Editing a nanobody against the flagellar export chaperone FliS

The target is FliS from Oscillospiraceae: MNPYQKYMQQSVTTMTPGQLLIALYDKAITEINKAIIFIEEKDIPRAHNSIMRVSDIVDALDAHLKVKYEISDNLAALYQYFRERLVQANVKKDPEILKEILPMITDLRDAFFEANKLVK

The starting nanobody, numbered sequentially along its chain, is: EVQLVESGGGLVQAGGSLRLSCAASGSIAGAIIVGWYRQAPGKQRVVVASILRGGSTYYSNSVKGRFTISRDNAKNTVYLQMNSLKPEDTAVYYCWLLGESLINYWGQGTQVTVSS

Predicted structure:
């Protein structure tokens, strides 16, 4: 169990499912931005660690959404795409791959943020 | 409740183009994700393309560079422009969306047949 899946299990008694979802998306966005900076600075160990954190967060998001929201094939395919792109970004230390997926993750975060206001 | 109706399928020669449309009976502006999947005879359903509420798009590797998804929120319609079609693109194409209320909606499908 990765740290973010454990975080979600431990936080279920103190946060709503929507709060947990948004917190994970926000953390992923932060770590992607860090990874881009670390790659540009050629800080390979820190870039690696930040990309691995994003990958772990994506796994936790995918697992959470399948349980809570009866996830669709499209959403699952999108998370699989993120995993594959993160692997390539890490292998190549390519910040452009991270810049590609950052707006996609941000779009998902914003969409769920608005949906959570309506559903409560 | 949202109903989805696909159209624009048909028979086309390899190398040709088709434009699929998916008309929704209600607003799609708030939909978290809208997309297309396809199922070829005897095969599993696979995702083709999707477009997020914020406009970001995803394409499967098999169609990347050839297919373009778009949405027209004013018309409550999603499009799939399919160029450089190949016989392996032959399938029933289904429109799909995850609504703002976190409910999935599915179309009934439209047949696309690409002859060699």
């Amino acid at each position: 169990m990765n740290p973010y899946q454990k975080y979600m299990q431990q936080s279920v008694t103190t946060m709503t499912p929507g709060q947990l979802l948004i917190a994970l998306y926000d953390k992923a966005i932060t770590e992607i931005n860090k990874a881009i900076i670390f790659i540009e600075e050629k800080d390979i160990p820190r870039a690696h660690n930040s990309i691995m954190r994003v990958s772990d967060i994506v796994d936790a998001l995918d697992a959470h959404l399948k349980v809570k929201y009866e996830i669709s094939d499209n959403l699952a395919a999108l998370y699989q795409y993120f995993r594959e792109r993160l692997v390539q970004a890490n292998v190549k230390k390519d910040p452009e791959i991270l810049k590609e997926i950052l707006p996609m993750i941000t779009d998902l975060r914003d969409a769920f943020f608005e949906a959570n206001k309506l559903v409560k | 409740e949202v109903q989805l109706v696909e159209s624009g399928g048909g028979l086309v020669q390899a190398g040709g183009s088709l434009r699929l449309s998916c008309a929704a009976s209600g607003s799609i502006a708030g939909a978290i994700i809208v997309g297309w999947y396809r199922q070829a005879p005897g095969k599993q359903r696979v995702v083709v393309a999707s477009i997020l509420r914020g406009g970001s798009t995803y394409y499967s590797n098999s169609v990347k560079g050839r297919f373009t998804i778009s949405r027209d929120n004013a018309k409550n319609t999603v499009y799939l422009q399919m160029n450089s079609l190949k016989p392996e693109d032959t399938a029933v194409y289904y429109c799909w969306l995850l609504g703002e209320s976190l409910i999935n909606y599915w179309g009934q499908g439209t047949q696309v047949t690409v002859s060699s």

All structures and outcomes here are computed predictions, and none has been tested experimentally.

What does R53L do in the binder's CDR2? The variant comes out far behind the starting design in the prediction. Arg53 rests against the target's Ala111 and Glu114, where a positive charge plausibly suits the acidic surroundings. With leucine, no reliable pose emerges.

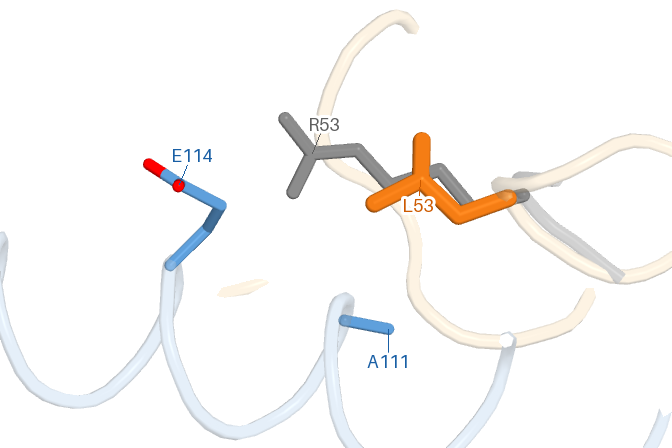
R53L beside the target's Ala111 and Glu114, with the old side chain gray, the new one orange and target residues blue. Throughout, dashed lines are the polar contacts of just the one model drawn; a bond that most other predictions lack is treated as absent in the text.

How does S101L fare in CDR3? Predicted affinity is essentially unchanged, so serine stays. It only grazes the target's Val119, whereas leucine leans on Leu118. The binder's Val47 and Glu100 lose contacts, however, which may cancel the gain.

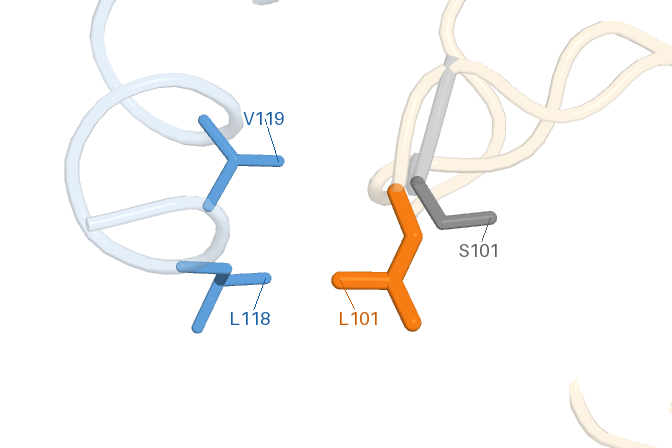
S101L with the target's Leu118 and Val119.

What happens with L52K/W96N, in CDR2 and CDR3? The pair is predicted to bind far worse and cannot be placed reliably. The binder's Leu52 normally sits among the target's Leu78, Met104, Asp107 and Leu108, while Trp96 covers the target's Ser72 and Asn74. Burying lysine in a largely hydrophobic patch may be costly, but either edit could be responsible.

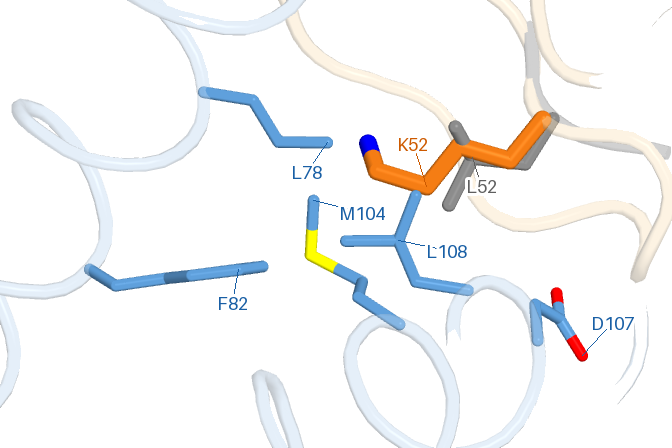
L52K laid onto the earlier pose, among the target's Leu78, Met104, Asp107 and Leu108.

Does I33M in CDR1 make a difference? It comes out level in the prediction and is set aside. Isoleucine touches the target's Asn74, and the longer methionine also reaches Leu75 and Leu78. Wider contact alone need not improve a design.

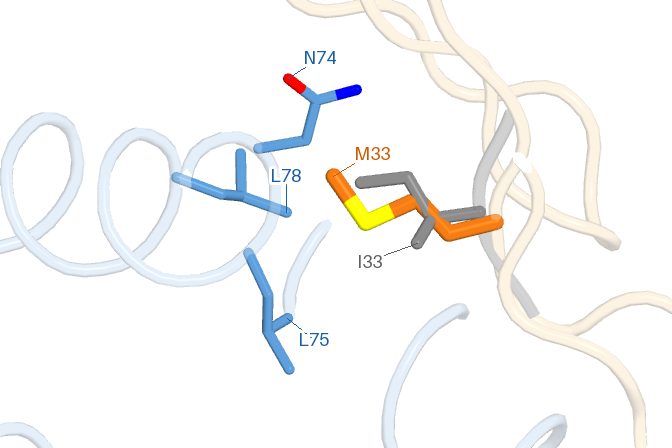
I33M with the target's Asn74, Leu75 and Leu78.

What follows from L52N/G54P, both in CDR2? The modelled interaction gets much weaker, leaving no trustworthy pose. Asparagine replaces the leucine facing the target's hydrophobic patch, and proline constrains the backbone where glycine skims the target's Asp107. Either could unsettle the loop.

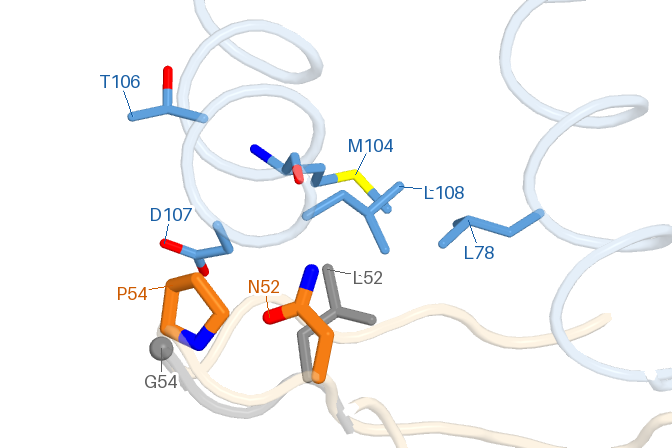
L52N/G54P laid onto the earlier pose, near the target's Leu78, Met104, Asp107 and Leu108.

And Y58P/L98G, in CDR2 and CDR3? This variant underperforms in silico. Proline still meets the target's Leu78 and Tyr81, and binder position 98 merely shifts from brushing the target's Leu75 to brushing Ile71. Elsewhere in the binder, Asn104 gains contacts while Ile32, Val47 and Arg53 lose some. Removing these large side chains may alter the overall fit.

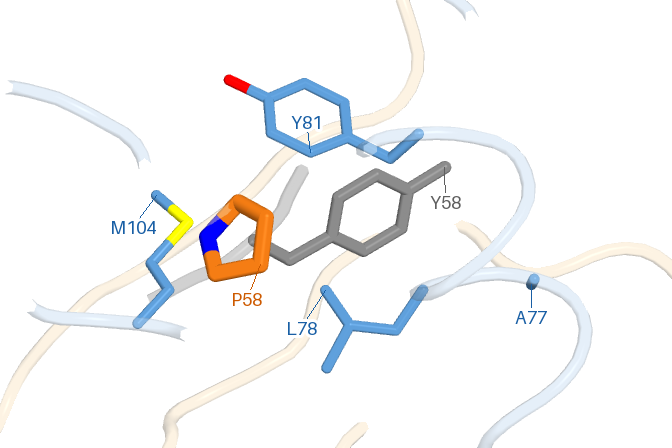
Y58P with the target's Ala77, Leu78, Tyr81 and Met104.

Where does S56Y/W96S, again in CDR2 and CDR3, take the design? Predicted affinity increases, and this becomes the current lead. Ser56 hydrogen-bonds to the target's Asp107, whereas Tyr56 spreads over Pro103, Met104 and Asp107. Ser96 replaces tryptophan's packing with a hydrogen bond to the target's Asn74.

The binder's framework Tyr37 now also bonds to that asparagine, and the backbones of its Arg53 and Gly54 bond to the target's Asp107. Broader packing and a roomier polar site may both help, but this round cannot separate them.

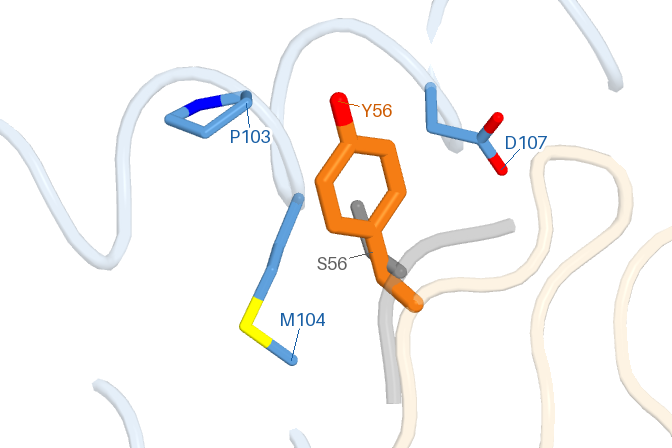
S56Y with the target's Pro103, Met104 and Asp107.

What does R53L do in this new setting? It is predicted to bind far worse than the current lead. Leucine keeps the contact with the target's Ala111, but the backbone hydrogen bond to Asp107 disappears. Arginine may help position the loop along this acidic helix.

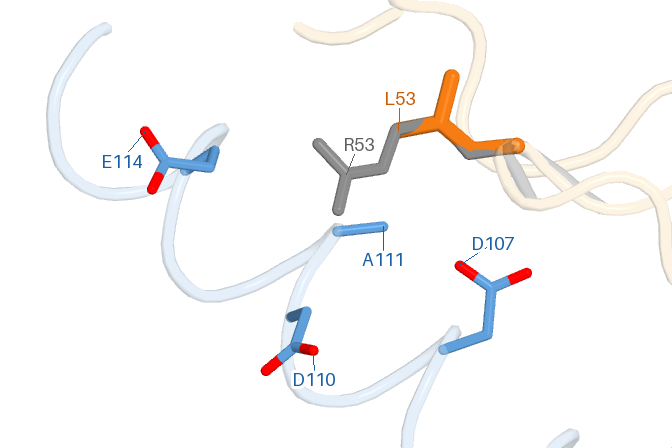
R53L with the target's Asp107, Asp110, Ala111 and Glu114.

How about L102V in CDR3? Predicted affinity decreases. Leucine spans the target's Tyr69, Phe112, Ala115 and Val119, while valine reaches only the aromatic residues. Both side chains are hydrophobic, so the shorter reach is the likely cost.

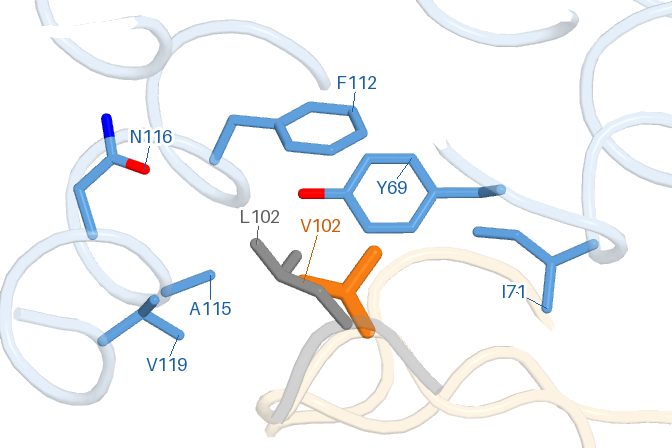
L102V with the target's Tyr69, Phe112, Ala115 and Val119.

What comes of N104D, further along CDR3? The modelled interaction gets stronger, and the edit joins the current lead. Asparagine bonds to the backbone of the target's Glu70. Aspartate instead nestles against the target's Ser72 and Asn74, hydrogen-bonding to both and to the backbone of Asp73 and Asn74. A carboxylate suits the exposed backbone amides at the start of a helix, which may outweigh repulsion from the target's nearby Asp73.

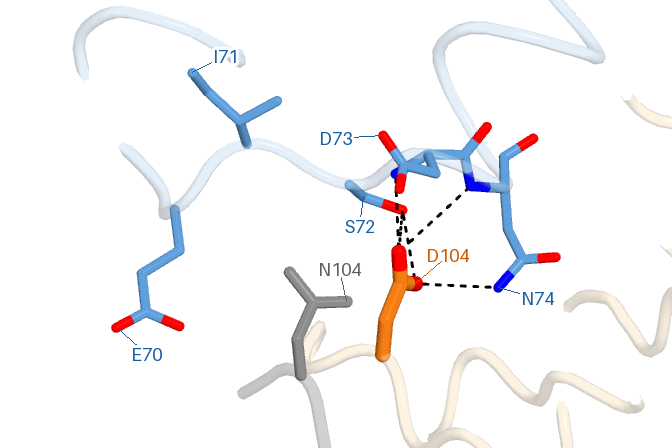
N104D with the target's Glu70, Ile71, Ser72, Asp73 and Asn74.

Does Y56F/Y59F in CDR2 change anything? The prediction hardly moves, and both tyrosines stay. Phe56 covers the target's Pro103, Met104 and Asp107 just as tyrosine does, and either ring at binder position 59 only skims the target's Tyr81. Neither hydroxyl appears important.

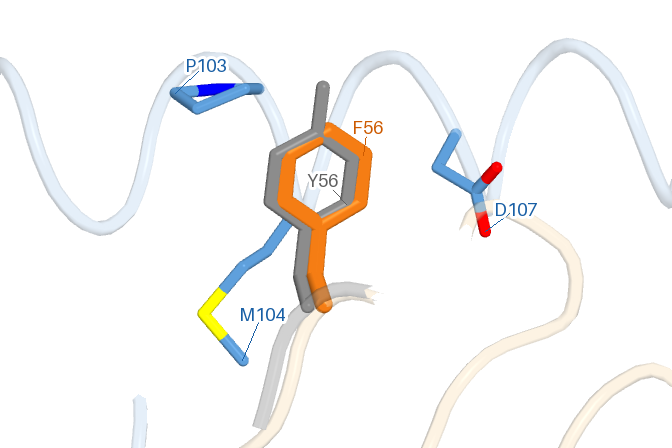
Y56F with the target's Pro103, Met104 and Asp107.

What about L97I in CDR3? It performs much like the current lead in silico and is not kept. Both isomers make only glancing contact with the target's Asn74, so their shape probably matters little to the interface.

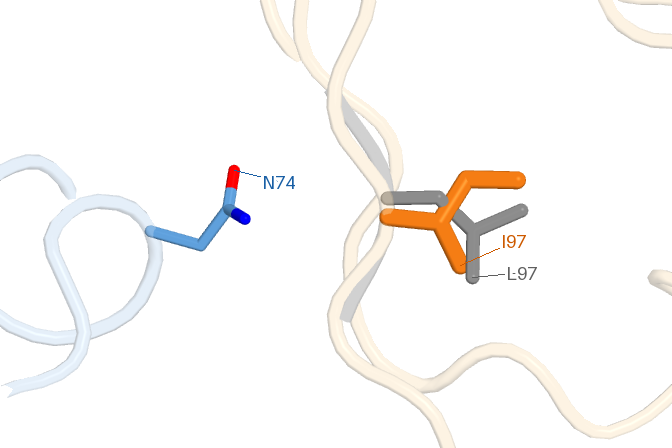
L97I beside the target's Asn74.

How does the design respond to R53F/S96N, in CDR2 and CDR3? It falls far behind in the prediction, without a dependable pose. The edits replace the arginine lying against the target's Ala111 and the serine bonded to its Asn74. Earlier rounds make the loss of arginine a suspect, though the binder's Asn96 may contribute.

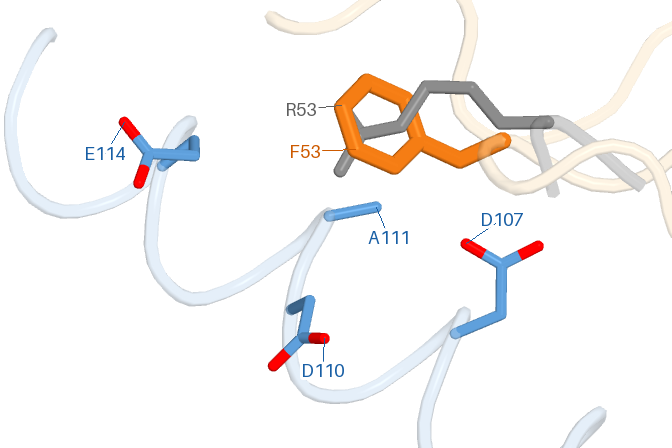
R53F with the target's Asp107, Asp110, Ala111 and Glu114.

What is the effect of G54A/E100L, in the same loops? The pair outperforms the current lead in silico and takes its place. Ala54 keeps glycine's backbone bond to the target's Asp107 and adds packing there, while the binder's Arg53 regains its own bond to that residue. Glu100 hardly reaches the target, but Leu100 lies along its Glu114, Ala115 and Leu118. Closer packing and less negative charge near Glu114 could both help, although neither edit is tested alone.

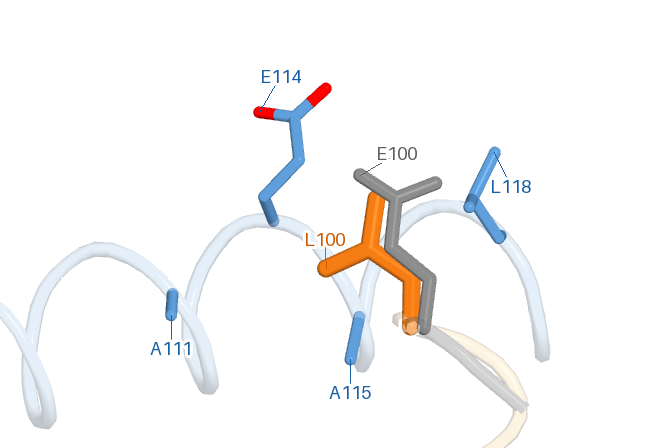
E100L with the target's Ala111, Glu114, Ala115 and Leu118.

Does Y58F in CDR2 matter? Predicted affinity holds steady, and tyrosine is retained. Phenylalanine gives up the hydrogen bond to the backbone of the target's Leu78, but still contacts Leu78, Tyr81 and Met104 and adds Ala77. The ring seems to matter more than its hydroxyl.

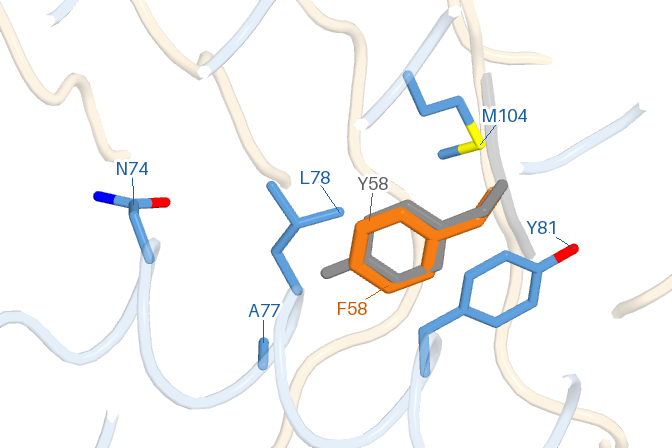
Y58F with the target's Ala77, Leu78, Tyr81 and Met104.

What does L52M/D104G bring to CDR2 and CDR3? The modelled interaction gets weaker. Methionine keeps leucine's contacts with the target's Leu78 and Met104 and adds Asp107 and Leu108. Glycine, however, loses aspartate's hydrogen bonds around the target's Ser72 to Asn74, and the salt bridge from binder Arg45 to target Asp73 goes too. Those polar losses are the likelier cause, though the pairing leaves this unproven.

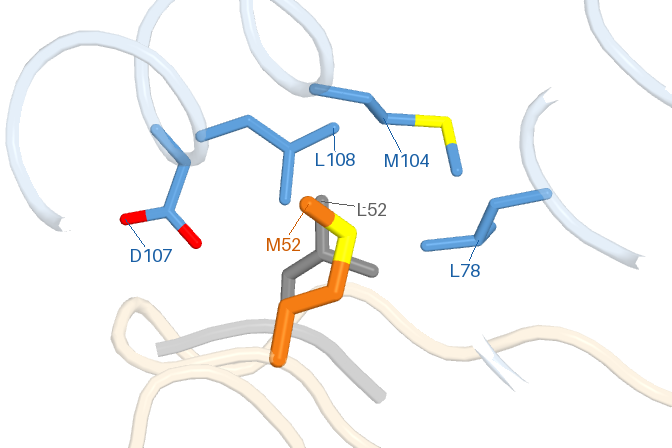
L52M with the target's Leu78, Met104, Asp107 and Leu108.

How does S96Y in CDR3 compare? Predicted affinity decreases sharply. Tyrosine trades serine's hydrogen bond to the target's Asn74 for one to Ser72 and presses against both. Despite new contacts elsewhere, the binder's Ile33 loses its hold on the target's Asn74 and Leu78, and binder Arg45 loses its salt bridge. The bulky ring may crowd a site that now fits around serine.

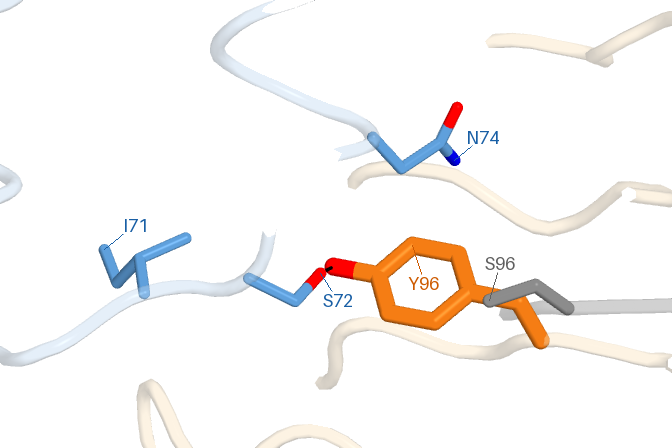
S96Y with the target's Ile71, Ser72 and Asn74.

And what of I33L in CDR1? It is predicted to bind about as well as the current lead, so isoleucine remains. Leucine keeps the target's Asn74 and Leu78 within reach but loses Leu75. Together with the methionine round, this suggests a position tolerant of similar hydrophobic side chains.

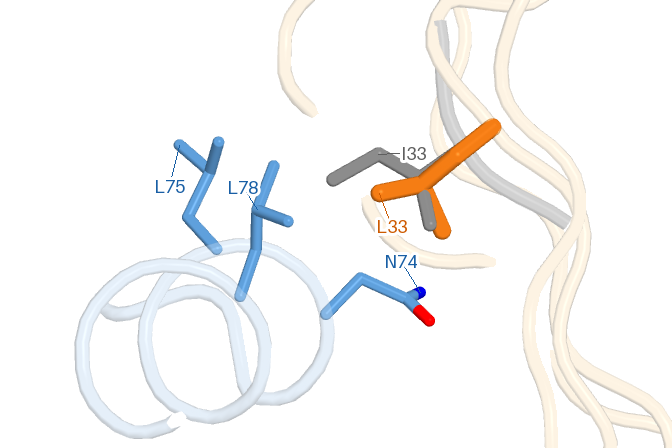
I33L with the target's Asn74, Leu75 and Leu78.

The best design overall carries G54A/S56Y/W96S/E100L/N104D and is predicted to bind far better than the start, with a confidently modelled interface. Its sequence is: EVQLVESGGGLVQAGGSLRLSCAASGSIAGAIIVGWYRQAPGKQRVVVASILRAGYTYYSNSVKGRFTISRDNAKNTVYLQMNSLKPEDTAVYYCSLLGLSLIDYWGQGTQVTVSS

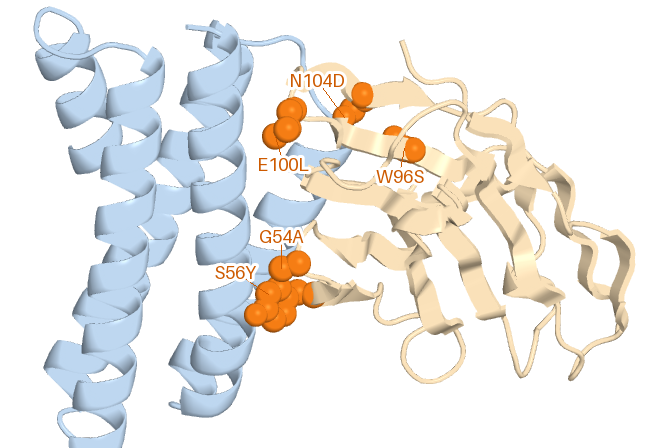
The whole final complex, with the target pale blue, the binder pale orange and side chains that differ from the start as orange spheres.

What, then, does FliS want from a binder? Around the target's Ser72, Asp73 and Asn74, the predictions favor polar partners: a small Ser96 and a hydrogen-bonding Asp104, supported by framework Tyr37 and Arg45. Across the target's Leu78, Tyr81, Pro103 and Met104, they favor hydrophobic cover from the binder's Ile33 and Leu52 and aromatic rings at positions 56 and 58, whose hydroxyls appear optional. They also favor the binder's Arg53 and Ala54, with their backbones bonded to the target's Asp107. Leucine at binder position 100 suits the target's Ala115 and Leu118, and leucine at 102 suits its Tyr69 and Phe112.

The clearest things to avoid in the binder are leucine in place of Arg53, a bulky tyrosine at 96 and the shorter valine at 102. Polar residues at 52, proline at 54 or 58, asparagine at 96 and glycine at 98 or 104 also look unfavorable in the predictions, though that evidence comes only from paired edits.